Mutating a minibinder against peptidyl-tRNA hydrolase

The target is peptidyl-tRNA hydrolase from Actinomycetes.

Target sequence: MRPDYDPHDDPPWAMQLVVRAEKADPPEHAAVCEAAATAVVRLLTDPRATEPDGEWRDAVREWEARRIRKVTRRARGVRWPEAEALPGVTVEHAGAQVRAFPPSPVSDVPPELAKLQVAGLDLAEAQEPGPVPEPPYAVIAVNPDVTITTGKAAAQCGHAAQLLLRQGRRKDVAAWVDGDARVHLTRDVPWRQAVKKAAVAVRDGGFTEVPPGTMTAIAWIVRK

Starting binder, 64 residues: MLTEEELKKIYNEVQKKFGVDPAFMLYNPKLRKKMLKFLEGKLSEEEIKQFMKFVKKKLEEELQ

The predicted pose of the binder on its target:
Amino acid sequence: MRPDYDPHDDPPWAMQLVVRAEKADPPEHAAVCEAAATAVVRLLTDPRATEPDGEWRDAVREWEARRIRKVTRRARGVRWPEAEALPGVTVEHAGAQVRAFPPSPVSDVPPELAKLQVAGLDLAEAQEPGPVPEPPYAVIAVNPDVTITTGKAAAQCGHAAQLLLRQGRRKDVAAWVDGDARVHLTRDVPWRQAVKKAAVAVRDGGFTEVPPGTMTAIAWIVRK
Amino acid sequence: MLTEEELKKIYNEVQKKFGVDPAFMLYNPKLRKKMLKFLEGKLSEEEIKQFMKFVKKKLEEELQ
Repeated sequence: MRPDYDPHDDPPWAMQLVVRAEKADPPEHAAVCEAAATAVVRLLTDPRATEPDGEWRDAVREWEARRIRKVTRRARGVRWPEAEALPGVTVEHAGAQVRAFPPSPVSDVPPELAKLQVAGLDLAEAQEPGPVPEPPYAVIAVNPDVTITTGKAAAQCGHAAQLLLRQGRRKDVAAWVDGDARVHLTRDVPWRQAVKKAAVAVRDGGFTEVPPGTMTAIAWIVRK
Repeated sequence: MLTEEELKKIYNEVQKKFGVDPAFMLYNPKLRKKMLKFLEGKLSEEEIKQFMKFVKKKLEEELQ
């Protein structure tokens, strides 16, 4: 009798994020992270996720009851419109396009997404920070001692935005969501100062090269 | 025992063969079966077990 290579009765759940990364004129690192964070929040606040009969409601609740995880994938050429044909939320921001998909067990990922490359999404940073949006917006800072690719940074920014949505001050969160959940990834606030401002912090669960419990990203809302 | 370099090579071979990242074949019953059938022609049972652990590790690294 051959060993069973199905290691689990309960496959992990994840939200899939797809970044459009064409060879010509690829998006910038910060723009992708900002778009991904907004896309996560817009998915979670979409009527399909929030309404009693919404088609995504049960999936979001199941996912959030588990270990919340995200996967970032790259799409090029015809792979992008194929991903767009599936239910989800696309954010276009500062030259980046990111589509967030309702969370599911990894066993249920549609073929159109399963074939997309996961590893190796690493995009250039602009020499200058992008413009700060008009309030309200969320600021996200990534721990400078953590070196990660764009794909992983986008997922961490998505975590920070999701935590902010769920744990932020109610009035601040409401204003932010009503203002389209705009995000600014800062590189100009020193980490120690940013930590003092943080409303939420993402901590590593031991899946990276950093010690477990390390703050990987933080976020807060600027209302005015 | 396969080395990490050999495991990476087999990982890439599976990805080329099926056009899907092996990390996302692991929990899909149809794709998992296809991957195992391909590996049975190339690896011992012990080596397949080692490779599937490697694939699971790669999945966990990609899950953020």

Every structure and every conclusion about binding here comes from computational prediction rather than measurement.

1. The binder's Glu60 forms a salt bridge with target Arg69. Its last residue, Gln64, lies against target Lys152 and Ala155 and hydrogen-bonds to Lys70, Gln156 and His159. Is E60N/Q64F a neutral change for predicted binding? No, it is detrimental, and the starting design remains the parent sequence. The variant has no reliable pose. Asn lacks the charge for the salt bridge and Phe may be too bulky for its site, but either mutation could be responsible.

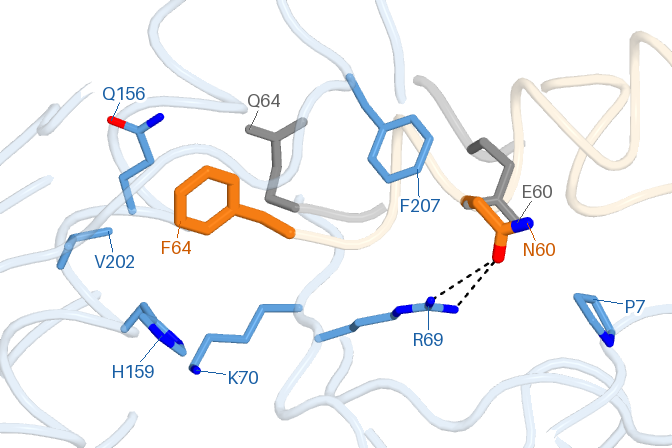
E60N/Q64F near target Arg69, Lys70, Gln156 and His159, with old side chains in gray, new ones in orange and target residues in blue. Only one of the repeated predictions is pictured each time, with dashes for its possible hydrogen bonds; the description keeps to bonds found in a majority of the models.

2. Binder Tyr27, in a loop, rests on target Pro7, Pro11, Pro12, Val106 and Ser107, while binder Glu40 has no steady partner. Would Y27D/E40G be worth keeping? No, predicted binding declines, and the pair is dropped. The binder can no longer be placed with confidence. A small, charged Asp is probably a poor substitute for a ring among prolines, though Gly may also loosen the helix around position 40.

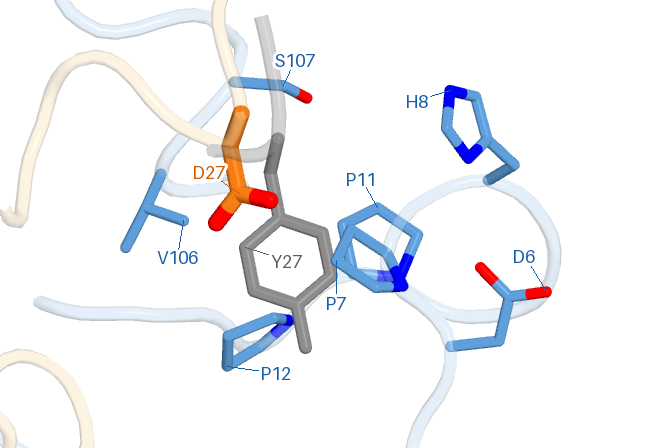
Y27D with target Pro7, Pro11, Pro12, Val106 and Ser107.

3. Glu62, at the end of the binder's fourth helix, leans on target Val118. Does E62L weaken predicted binding? No, it strengthens it greatly, and this variant becomes the parent sequence. Leu62 touches the same valine, now joined by binder Asp21, while binder Arg32 loses touch with target Tyr5. The likely gain is a better chemical match: covering a valine with leucine avoids the cost of stripping water from a carboxylate.

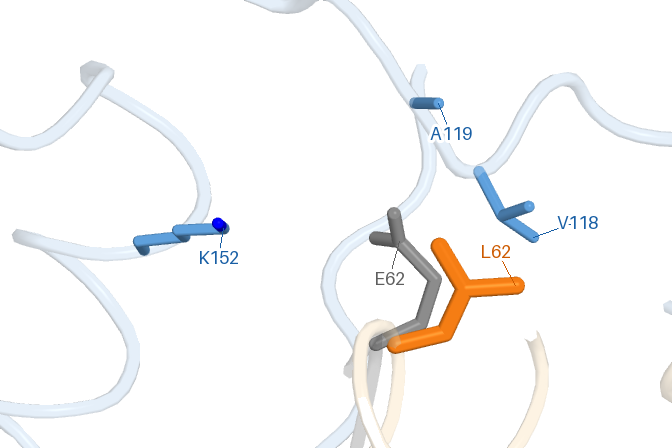
E62L with target Val118, Ala119 and Lys152.

4. Lys56, also in the binder's fourth helix, only grazes target Tyr5 and Asp9. Does K56M bring stronger predicted binding than the parent sequence has? No, the two are about level, and Lys56 stays. Met56 reaches target Pro7, as does binder Tyr27, but these added contacts bring no evident benefit.

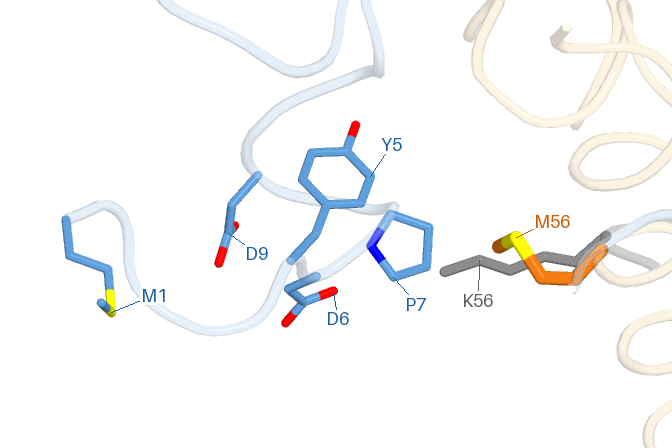
K56M with target Tyr5, Pro7 and Asp9.

5. Binder Glu61 just brushes target Lys152. Gln64 sits against target Lys152 and Ala155, and its backbone hydrogen-bonds to Lys70 and His159. Is E61W/Q64M neutral for modelled binding? No, it is harmful, and neither mutation is kept. Trp61 spreads over target Lys152, Phe207, Thr208 and Glu209. Met64 keeps the Lys70 bond and adds contact with Gln156 and Thr208, but loses the His159 bond. The contacts do not readily explain the decline, and a broader footprint is evidently no guarantee of improvement.

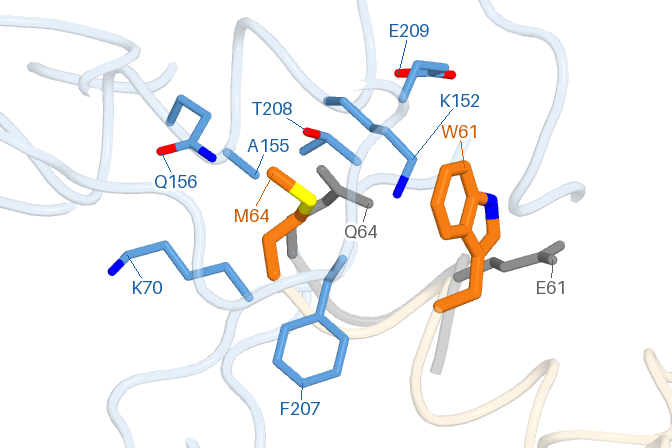
E61W/Q64M with target Lys70, Lys152, Gln156, Phe207, Thr208 and Glu209.

6. Binder Gln64 still lies against target Lys152 and Ala155, with backbone bonds to Lys70 and His159. If Q64V were adopted alone, would it be worth keeping? Yes, predicted binding improves, and it enters the parent sequence. Val64 preserves those interactions and also nestles against target Gln156, while binder Arg32 returns to target Tyr5. A compact nonpolar side chain seems to fill this site without disturbing the backbone bonds. The larger Phe and Met fared worse, although each came with another mutation.

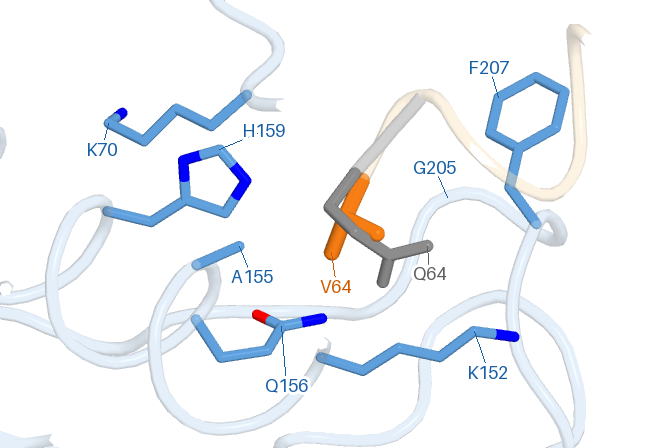
Q64V with target Lys70, Lys152, Ala155, Gln156 and His159.

7. Leu63, in the binder's short tail, sits against target Pro12 and Arg69. Does L63Y weaken predicted binding? Yes, severely, so Leu63 stays. No dependable pose emerges. The space may be too tight for a rigid ring and its hydroxyl, and crowding here could pull neighboring Val64 away from target Lys70.

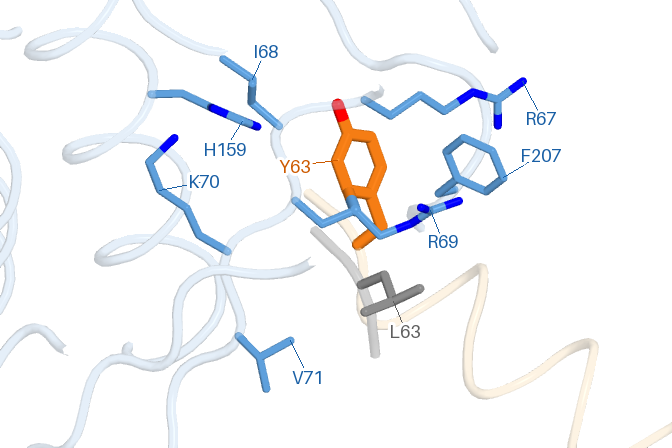
L63Y with target Arg69, Lys70 and Val71.

8. In the current parent sequence, Tyr27 covers target Pro11, Pro12, Val106 and Ser107. Does Y27K lead to stronger modelled binding? No, it weakens, and the mutation is discarded. Lys27 still meets Pro12 and Val106 but gives up Pro11 and Ser107, and binder Arg32 leaves target Tyr5. A thin, charged chain probably cannot cover this largely nonpolar patch as a flat aromatic ring does.

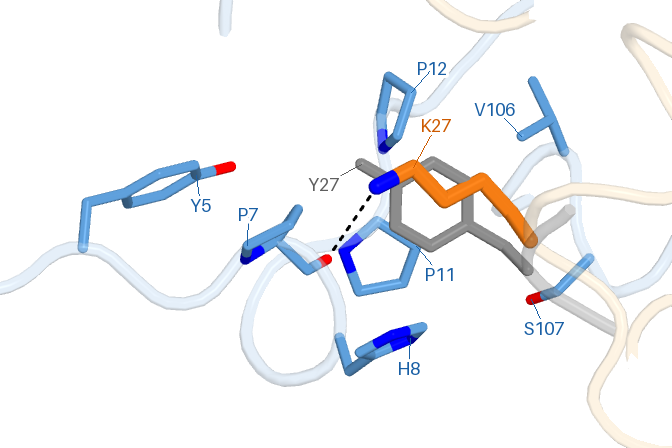
Y27K with target Pro11, Pro12, Val106 and Ser107.

9. Binder Val20, in a loop, touches target Ala114, whereas Pro29 and Leu36 in the third helix and Glu45 in the fourth have no lasting target contacts. Is V20I/P29K/L36V/E45D neutral for predicted binding? No, it is beneficial, and all four mutations are carried forward. Ile20 stays on Ala114, Val36 meets target Asp4, Asp45 skims target Met1 and Pro3, and Lys29 finds no steady partner. Binder Val64 gains target Phe207, while Arg32 slips off target Tyr5. Closer contact with the target's N-terminal loop may help, but no single mutation can be credited.

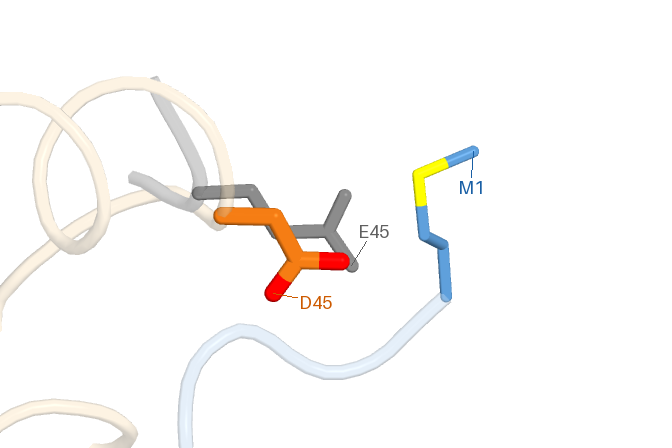
E45D with target Met1.

10. Binder Tyr27 lies across target Pro11, Pro12, Val106 and Ser107, and Glu61 makes only glancing contact with target Lys152. Would Y27L/E61D be worth adopting? No, predicted binding falls sharply, and the parent sequence stands. The complex has no trustworthy arrangement. Together with the Asp and Lys variants, this suggests that position 27 needs a broad ring and that hydrophobicity alone is insufficient, although E61D may contribute.

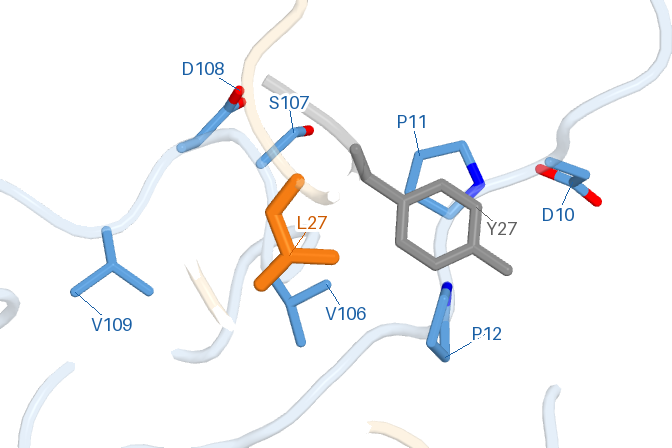
Y27L, laid onto the earlier design's pose, with target Pro11, Pro12, Val106 and Ser107.

11. The binder's loop residue Asn28 hydrogen-bonds to the backbone of target Ser107, and Glu60 holds target Arg69 through a salt bridge and a backbone hydrogen bond. Does N28W/E60D weaken computed binding? Yes, by a wide margin, and both are set aside. The binder's position becomes uncertain. Trp is unlikely to reproduce the small amide's bond, and Asp keeps the charge but may fall short of Arg69. The Asn tried at position 60 is similarly short, though neither shortening is tested alone.

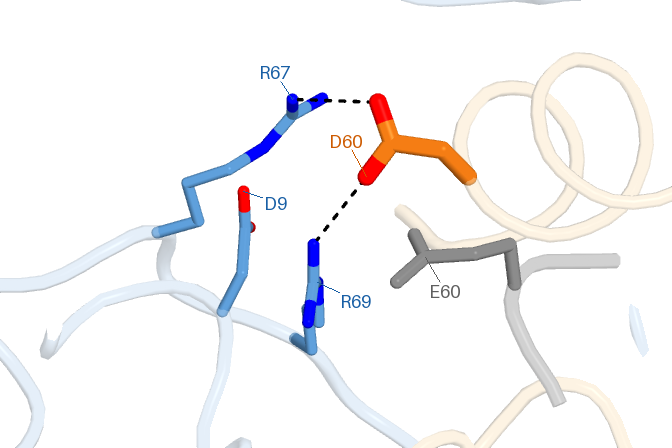
E60D with target Asp9, Arg67 and Arg69.

12. In the parent sequence from round 9, Leu63 touches target Pro12 and Arg69, and its backbone hydrogen-bonds to Arg69. Does L63Y bring stronger predicted binding in this background? No, binding is modelled as far weaker, and Leu63 is retained. Again there is no credible pose. The repeat suggests that the difficulty is local to this site, since the round 9 mutations do not relieve it.

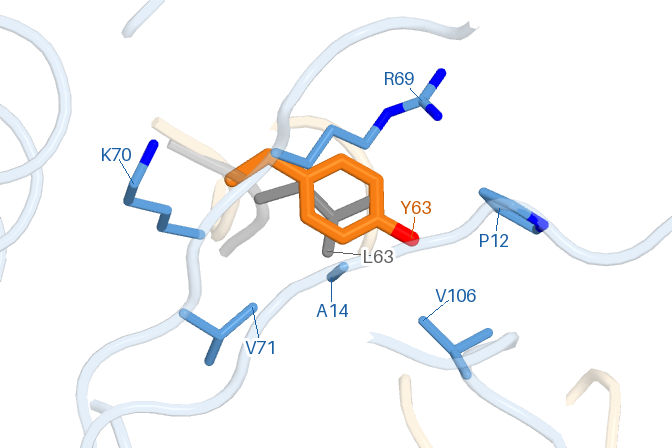
L63Y with target Pro12, Ala14, Arg69, Val71 and Val106.

13. Binder Asp21 touches target Val118, and Phe24, in the second helix, sits among target Val71, Val106 and Val118. Binder Glu40 now forms a salt bridge with target Arg2, while Lys29 has no steady contact. Is D21Y/F24A/K29E/E40M neutral for predicted binding? No, it is highly detrimental, and none of it is kept. No convincing pose is found. Removing the Phe ring would leave a gap among the valines, a plausible cause, but the loss of Glu40's charge and the other mutations cannot be separated from it.

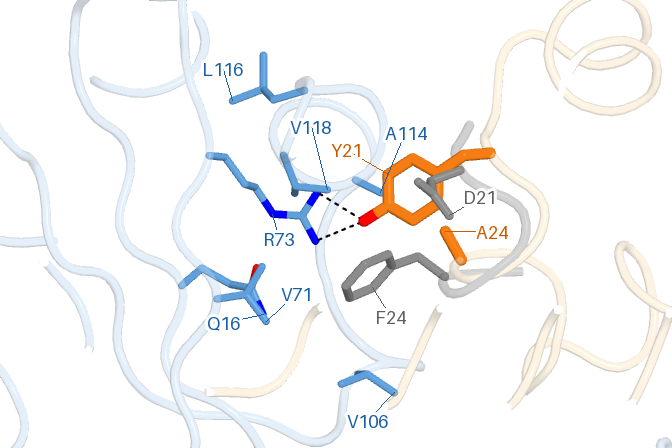
D21Y/F24A with target Val71, Arg73, Val106, Ala114 and Val118.

14. Neither Leu26, in the binder's second helix, nor Lys49, in its fourth, touches the target consistently. If L26Y/K49M were adopted, would it be worth keeping? Yes, predicted binding improves, and the pair joins the parent sequence. Tyr26 meets target Pro7, and Met49 settles against target Pro3 and Tyr5. Binder Asp45 gains a hydrogen bond to Tyr5, and target Asp9 gains a hydrogen bond from Tyr27 and a salt bridge from Lys56. Nonpolar contact with the N-terminal loop's rings may steady it for these polar bonds, though each mutation's share is unknown.

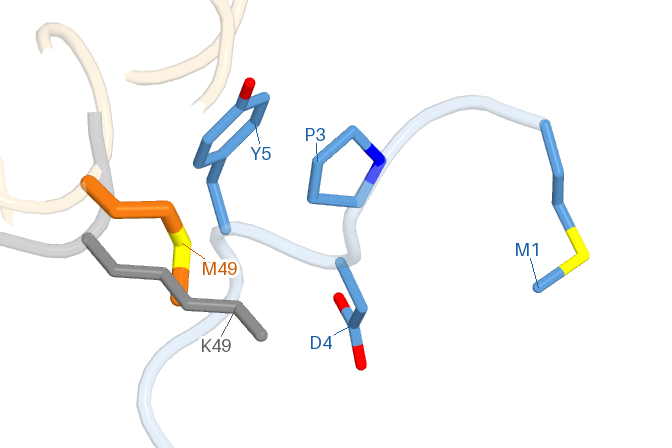
K49M with target Met1, Pro3, Asp4 and Tyr5.

15. Lys8, in the binder's first helix, has no regular contact with the target. Does K8Q weaken predicted binding? No, it looks unaffected, and the parent sequence keeps Lys8. Gln8 is also out of contact, and swapping one polar, helix-friendly residue for another away from the interface would be expected to matter little.

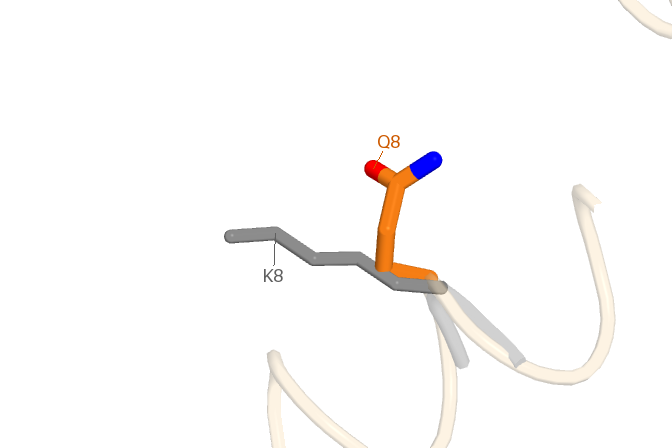
K8Q, with no target residue close enough to be drawn.

16. Binder Asp21 rests on target Val118, and Leu63 on target Pro12 and Arg69. Does D21L/L63M give stronger predicted binding than the parent sequence? No, it gives weaker, and the pair is dropped. Leu21 keeps Val118, Met63 keeps Leu's partners and adds target Val71, and binder Gln15 hydrogen-bonds to target Gln117. These contacts leave the decline unexplained. Flexible Met may fit less snugly than Leu, or Asp21, just ahead of the second helix, may help to cap it.

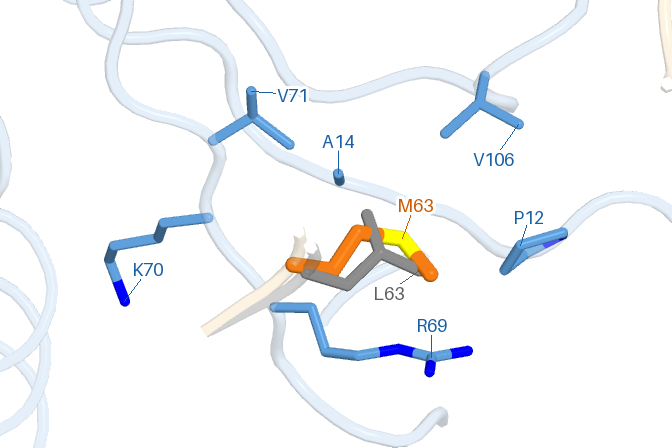
L63M with target Pro12, Arg69, Val71 and Val106.

17. Binder Leu63 remains tucked against target Pro12 and Arg69. Is L63K a neutral change for modelled binding? No, it is very damaging, and Leu63 stays. The pose can no longer be assigned reliably. Lys would bring a positive charge close to Arg69 and offer Pro12 a poorer nonpolar partner. Taken with Tyr and Met, this points to a site suited to leucine's compact, branched shape.

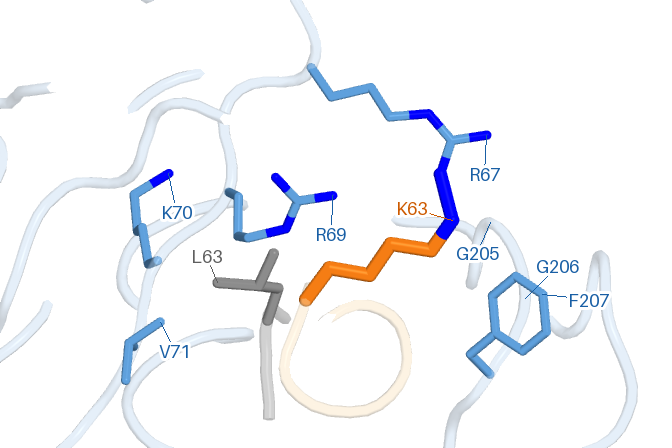
L63K with target Arg69, Lys70, Val71 and Phe207.

The best design overall is the parent sequence from round 14, which carries V20I/L26Y/P29K/L36V/E45D/K49M/E62L/Q64V. Its interface is modelled with confidence, and it is predicted to bind far better than the starting design.

Final binder: MLTEEELKKIYNEVQKKFGIDPAFMYYNKKLRKKMVKFLEGKLSDEEIMQFMKFVKKKLEELLV

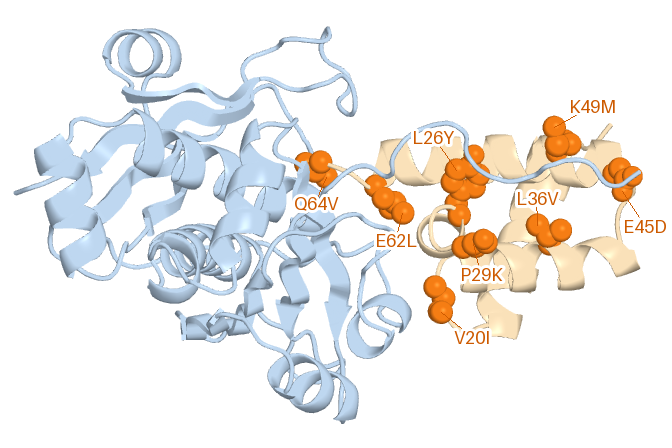
The whole final complex, with the target in pale blue, the binder in pale orange and side chains that differ from the start as orange spheres.

Against this target, the predictions favor a binder that ends in compact nonpolar side chains: Leu62 on target Val118, Leu63 against target Pro12 and Arg69, and Val64 beside target Lys152, Ala155, Gln156 and Phe207, with its backbone bonded to Lys70. These preferences are each supported by single mutations, as is Tyr27 over target Pro11, Pro12, Val106 and Ser107.

With less certainty, because the mutations came in groups, the predictions favor retaining binder Phe24 among target Val71, Val106 and Val118, Asn28 at the Ser107 backbone, and a full-length Glu60 opposite Arg69. They also favor engaging the target's N-terminal loop. There, binder Tyr26 and Met49 cover Pro3, Tyr5 and Pro7, and the final model pairs binder Glu40, Arg32 and Lys56 with target Arg2, Asp6 and Asp9, respectively.

The predictions argue against a ring or a positive charge at binder position 63, against giving up the aromatic side chain at 27, and, more tentatively, against large side chains at 64. They also give no reason to add contacts for their own sake, since several variants touch more of the target with no gain in predicted binding.